# Designing a minibinder against elongation factor P

The target is elongation factor P from Spirochaetota: MLSTNEIKVGTAFMFEGSPFIVQKMLGQKAGRQGITVKLRVKNIVTGGTQDLGLDAGEKFDDVDLVEKNVKLSYIDGDDFHFMDQETYEDVMLSKEDLGDNAGYISPDDDYDVTITYYEGKPVGVKLPINVVRVITYCEPGIKGDTSGKSLKPATLDTGMEVRVPLFCNTDDKIIIDTRDGSFVERAKDK

The starting design is a 66-residue helical minibinder: MREEIKRKMSKMSKEKLNVFWNIQLGIVEPGEVDLLRFLMYQEIANEFTEEEQELIVEILYERYDQ

A model of the two together, with the target as the first chain:
Amino acid sequence: MLSTNEIKVGTAFMFEGSPFIVQKMLGQKAGRQGITVKLRVKNIVTGGTQDLGLDAGEKFDDVDLVEKNVKLSYIDGDDFHFMDQETYEDVMLSKEDLGDNAGYISPDDDYDVTITYYEGKPVGVKLPINVVRVITYCEPGIKGDTSGKSLKPATLDTGMEVRVPLFCNTDDKIIIDTRDGSFVERAKDK
Amino acid sequence: MREEIKRKMSKMSKEKLNVFWNIQLGIVEPGEVDLLRFLMYQEIANEFTEEEQELIVEILYERYDQ
């Protein structure tokens, strides 16, 4: 149980049935009806941002968030099995739970992943910003092509399809931004 | 013009240039990047003419092809 007096940036609390986290304190106002604390908050489940005015001394339920630091151990069909790096317990997320994140990671990697839960439900997945993948197939490029397209589809060693510049070839190692699938650069081999 | 554009580019972060390039090539759509990266893209799109933007894309393509 939290009161408005205890709320600060990073505090999570329940409001009108939804879990929120404070992004910014916007100030306080004193008026005829008492003190109101203004906050900018983010809905933990939906990701939506809104501004709230809370009365001083108002009470709220705590939000119970669980973060797990994990590494991918193996994939069984659509089930991604991670190992919790603190407890060494199996943590399973489906491909649907991972969404776009599924195509950036492989059991052959040693990348750290953070999973955030609210009420046993995964609500956040955090990957490294950049990952190295291998192109397993793409059409050979035509250098100097003046067509309206400067890119081509490529299949990664995870099975994910991405768009790459025409100079990329099958077997290339590339660095990809996991936030949106951007091409960062080709990874150089020794 | 090419040398002047290279000089202006040298004052920009690698991330800003990379997000601009990815959007211009169509590797990602403007709506697929977060707000901060979209604003980086817009800074270049608003500062340079279309001809200058095409040159920036060509310069970066050559850099990434290496």

The starting interface centres on strands and loops near the target's C-terminus. Target P165, F167 and F183 offer a nonpolar surface to binder helices 2 and 4, and the backbone of target F183 and V184 is open to hydrogen bonding. Around them lie the target's charged R163, D177, R179, D180 and R186.

All structures here are computed, and the effects on binding are estimates that no experiment has checked.

## 1. N22Y

In the presence of N22Y, predicted binding is greatly diminished. N22, in binder helix 2, rests against target S182 and F183 and hydrogen bonds to the F183 backbone. The tyrosine variant cannot be placed reliably on the target. Its ring is probably too large for a spot where a short amide reaches the backbone.

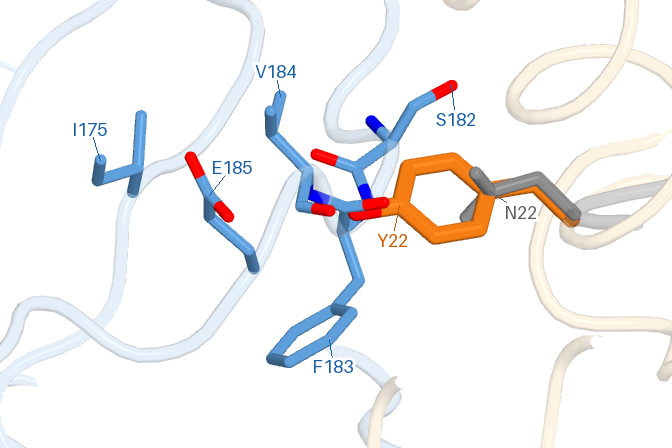
N22Y laid onto the earlier pose, with the old side chain gray, the new one orange and target residues, including S182, F183 and V184, blue. Here and below, any dashes link polar atoms that lie close in one sampled model; the discussion ignores those that don't recur across predictions.

## 2. N18Q

The N18Q variant is predicted to bind far less strongly than the starting design. N18, also in binder helix 2, hydrogen bonds to the backbone of target F183 and V184. Glutamine keeps the amide and adds just one methylene, yet no dependable binding mode emerges. This suggests that these bonds need an exact reach as well as the proper chemical group.

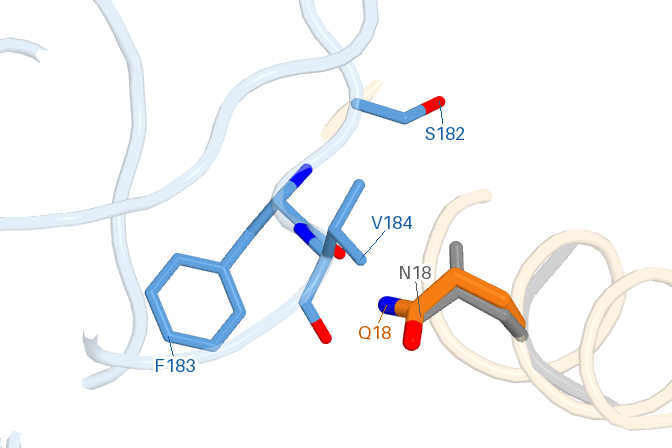
N18Q laid onto the earlier pose, beside target S182, F183 and V184.

## 3. K6E

Grafting K6E onto the starting design improves its modelled grip. Neither lysine nor glutamate at this position in binder helix 1 makes a lasting contact with the target, so contacts do not explain the gain. The charge reversal might act through longer-range electrostatics or the binder's own fold. K6E is carried forward.

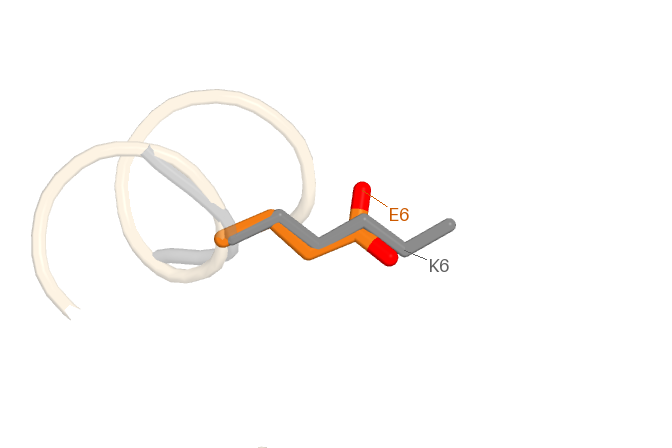
K6E with the old binder laid onto the new pose and no target residue near enough to draw.

## 4. G31I

With G31I installed, the design is expected to be an inferior binder. G31, in a binder loop, grazes the target strand from M25 to Q28, whereas isoleucine holds no regular contact. Binder R37 gains a hydrogen bond to target S182, but binder V33 loses its backbone bond to target Q28, and binder L35 leaves target T4 and N5. A branched residue may disfavor a loop shape that glycine allows.

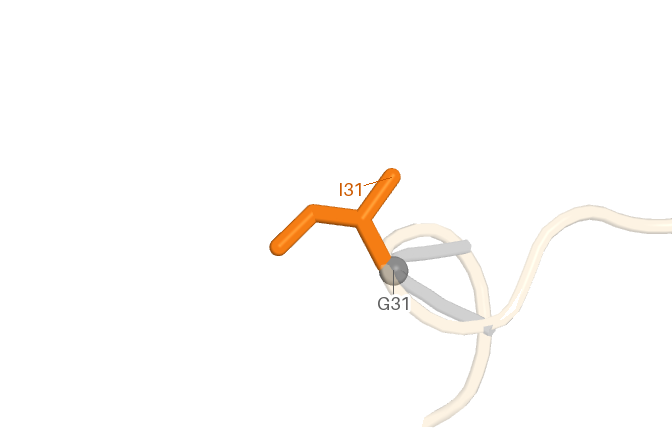
G31I with the old binder laid onto the new pose and no target residue within drawing range.

## 5. V33E

With V33E present, computed binding falls sharply. In the binder loop, V33 lies against target D180 and bonds through its backbone to target Q28. The variant has no trustworthy pose, but a likely problem is that glutamate brings a negative charge up to that aspartate.

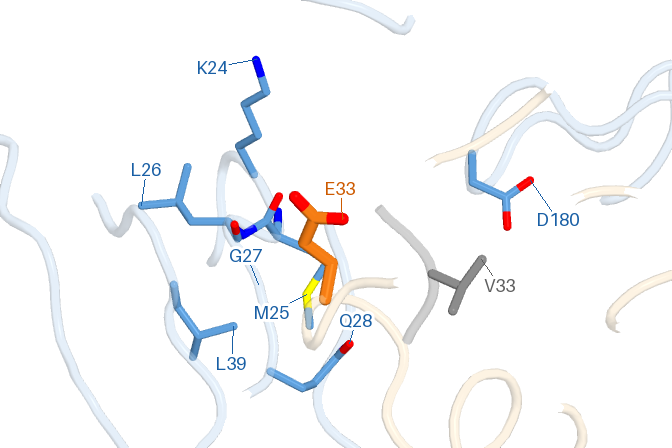
V33E laid onto the earlier pose, with target residues including Q28 and D180.

## 6. L25P

The L25P variant is predicted to bind much more weakly than the best design so far. Binder L25 only brushes target S150 and L151, so there is little direct contact to lose, yet the variant finds no convincing placement. Proline lacks a backbone amide hydrogen and probably distorts this end of helix 2.

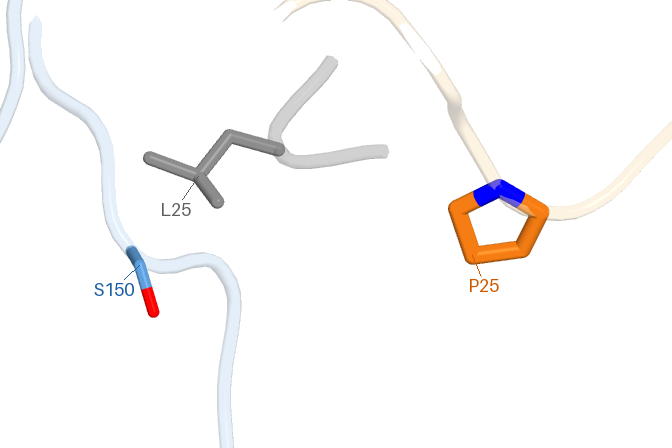
L25P laid onto the earlier pose, near target S150.

## 7. E15D

Adding E15D to the best design so far loosens its predicted grip. E15, in binder helix 2, forms a salt bridge with target R179. Aspartate keeps that bridge but also sits close to target D177. The shorter side chain seems to put its charge where repulsion offsets some of the attraction.

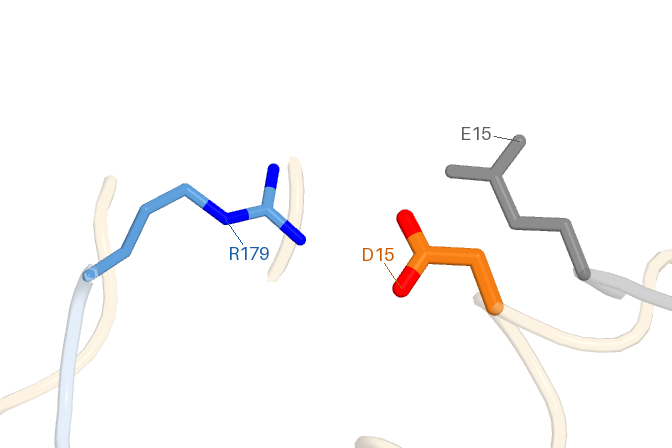
E15D beside target R179.

## 8. L25M

With L25M installed, the design is expected to be a superior binder. Where leucine skims target S150 and L151, methionine packs against target K149. Binder Y64 also gains contact with target F183, although binder W21 loses target F167 and binder Y61 loses its bond to the target L166 backbone.

Unlike proline, methionine suits a helix, and its flexible chain may fit along the lysine better than branched leucine does. L25M is carried forward with K6E.

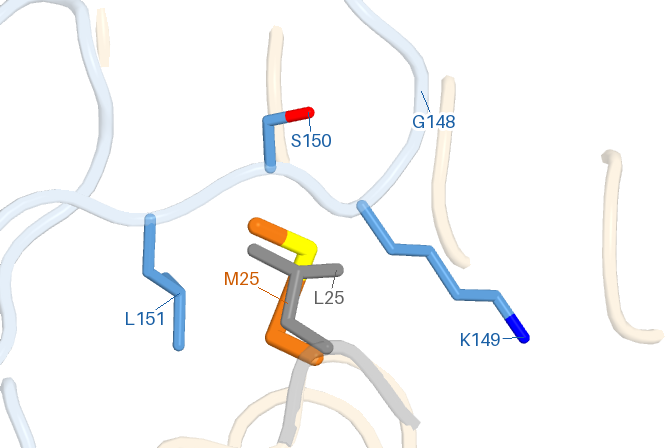
L25M beside target G148, K149, S150 and L151.

## 9. I27Y

In the presence of I27Y, modelled binding is diminished. I27, in the binder loop, contacts target L151 and bonds through its backbone to target R163. Tyrosine spreads across target L151, R163, G181 and S182 and hydrogen bonds to the backbone of R163 and F183.

Its neighbours adjust. Binder W21 exchanges packing on target F183 for a bond to its backbone, and binder N22 exchanges packing on target S182 for bonds to D180 and S182. Binder N18 loses its bond to target F183. The new contacts may cost more in disturbance to helix 2 than they return.

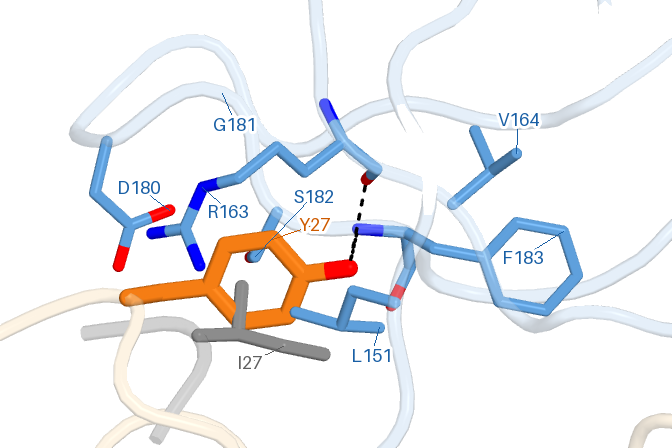
I27Y among target residues including L151, R163, S182 and F183.

## 10. Y64I

The Y64I variant is predicted to bind far less strongly than the best design so far. Y64, in binder helix 4, lies against target F167 and F183. So does isoleucine, which leaves the loss unexplained by the contact partners. Perhaps a flat aromatic ring fits these phenylalanines better than a short, branched side chain.

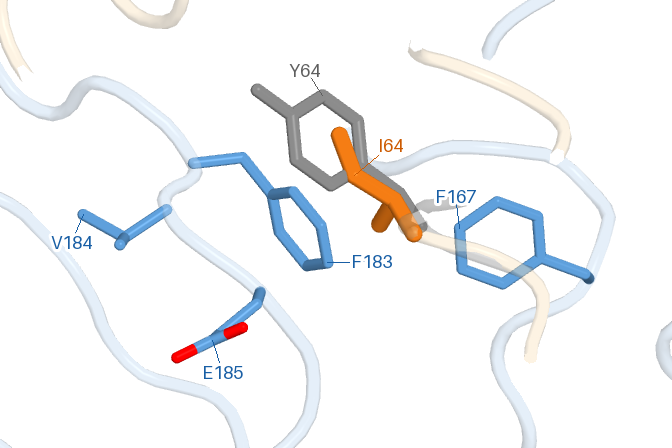
Y64I with target F167, F183, V184 and E185.

## 11. I27Q

Grafting I27Q onto the best design so far greatly loosens its computed grip. Glutamine retains isoleucine's contact with target L151, adds S182 and F183, and bonds to the F183 backbone, but the bond to target R163 disappears. Binder N18 gains packing on target V184 while losing its bond to F183. Binder Q24 loses its bond to target K149, and binder Y64 its contact with target F183.

Both mutations at position 27 thus engage the target F183 backbone as binder N18 lets go. Isoleucine may be favored because its side chain cannot compete for hydrogen bonds.

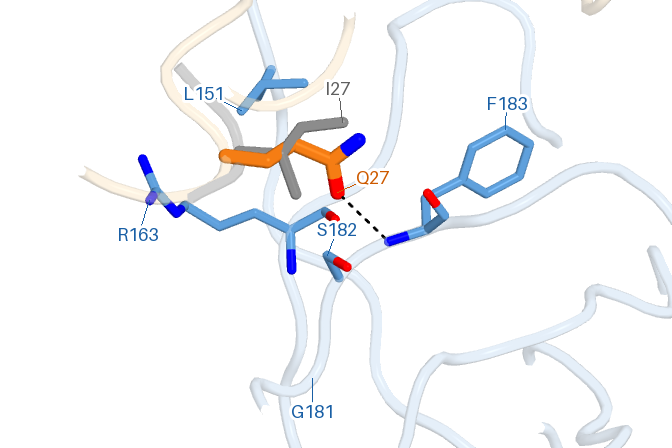
I27Q beside target L151, R163, G181, S182 and F183.

## 12. Q24R

With Q24R installed, the design is expected to be a roughly equivalent binder. Q24, in binder helix 2, hydrogen bonds to target K149. Arginine instead puts a positive charge near that lysine, while binder E54 gains a salt bridge to it. These changes may cancel, and Q24 stays.

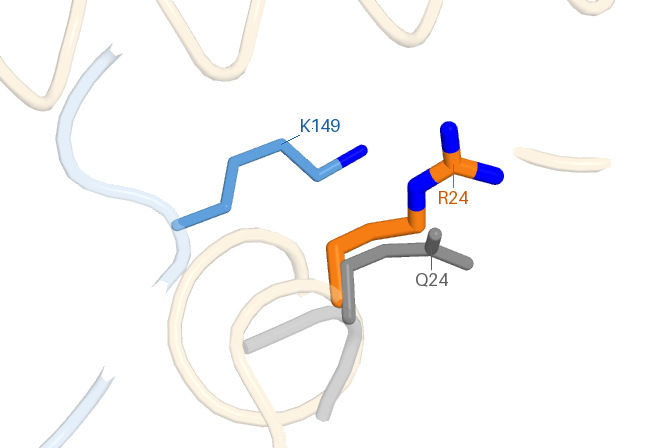
Q24R beside target K149.

## 13. L35N

In the presence of L35N, predicted binding is essentially unaffected. L35, in binder helix 3, rests on target N5, I35 and V37, while asparagine makes no persistent contact. This nonpolar packing apparently contributes little overall. The mutation is not kept.

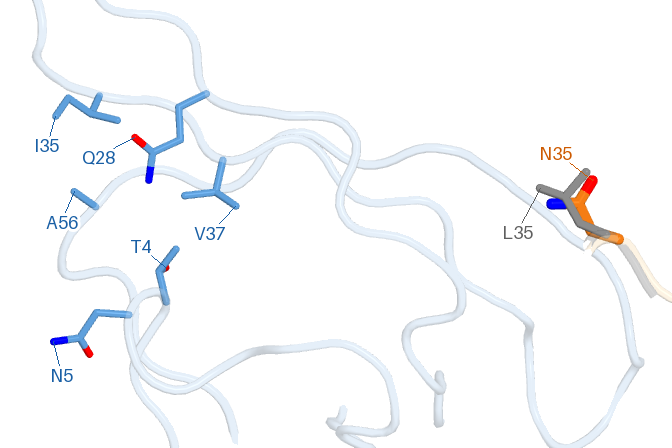
L35N with target residues including N5, I35 and V37.

## 14. G26D

The G26D variant is modelled as binding less strongly than the best design so far. G26, in the binder loop, hydrogen bonds through its backbone to target R163. Aspartate loses that bond, forms no salt bridge with the arginine and only grazes target L151. Glycine probably permits the backbone geometry that the bond requires.

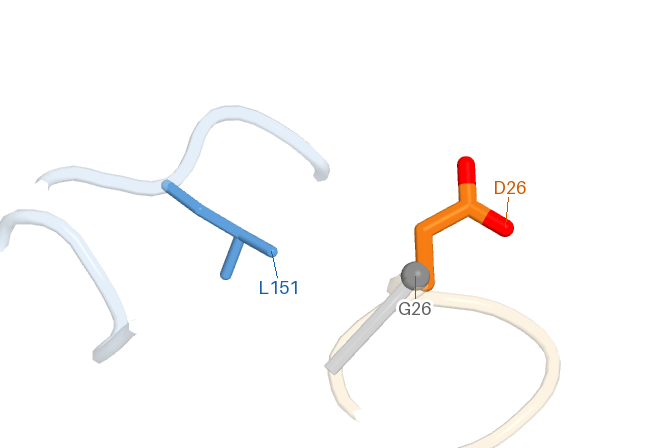
G26D near target L151.

## 15. L36D

Adding L36D to the best design so far improves its predicted grip. L36, in binder helix 3, makes only glancing contact with target N5, whereas aspartate forms a salt bridge with target K8. The gain plausibly comes from turning an underused nonpolar side chain into a partner for a nearby charge. L36D is kept.

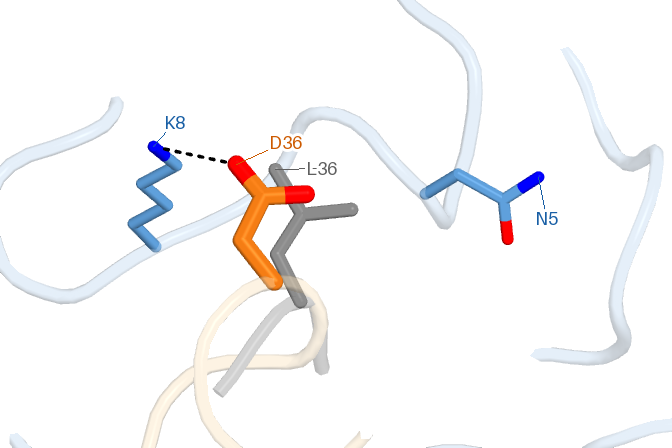
L36D beside target N5 and K8.

## The resulting design

The best design overall combines K6E, L25M and L36D and is predicted to bind far better than the starting design.

Its sequence is: MREEIERKMSKMSKEKLNVFWNIQMGIVEPGEVDLDRFLMYQEIANEFTEEEQELIVEILYERYDQ

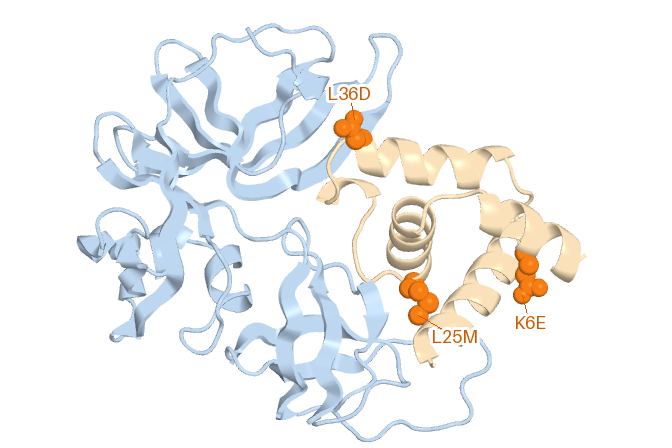
The whole final complex, with the target pale blue, the binder pale orange and the side chains of K6E, L25M and L36D as orange spheres.

## What this target wants from a binder

The predictions favor short amides at binder positions 18 and 22, where asparagines meet the target backbone around F183 and V184. Alongside them, binder W21, Y61 and Y64 cover the nonpolar surface of target P165, F167 and F183. Of these aromatics only Y64 is varied, and tyrosine is strongly preferred to isoleucine.

Around this core, the models favor a flexible methionine at binder position 25 against target K149, glutamate at 15 for target R179, and aspartate at 36 for target K8. Glutamate at binder position 6 helps without any steady contact. In the binder loop, they favor glycine at 26 and 31 and nonpolar side chains at 27 and 33. Binder positions 24 and 35 each tolerate the one substitution tried.

The predictions argue against lengthening either asparagine, putting proline at position 25, bringing acidic side chains close to target D177 or D180, and adding hydrogen bonds that displace those already made to the target F183 backbone.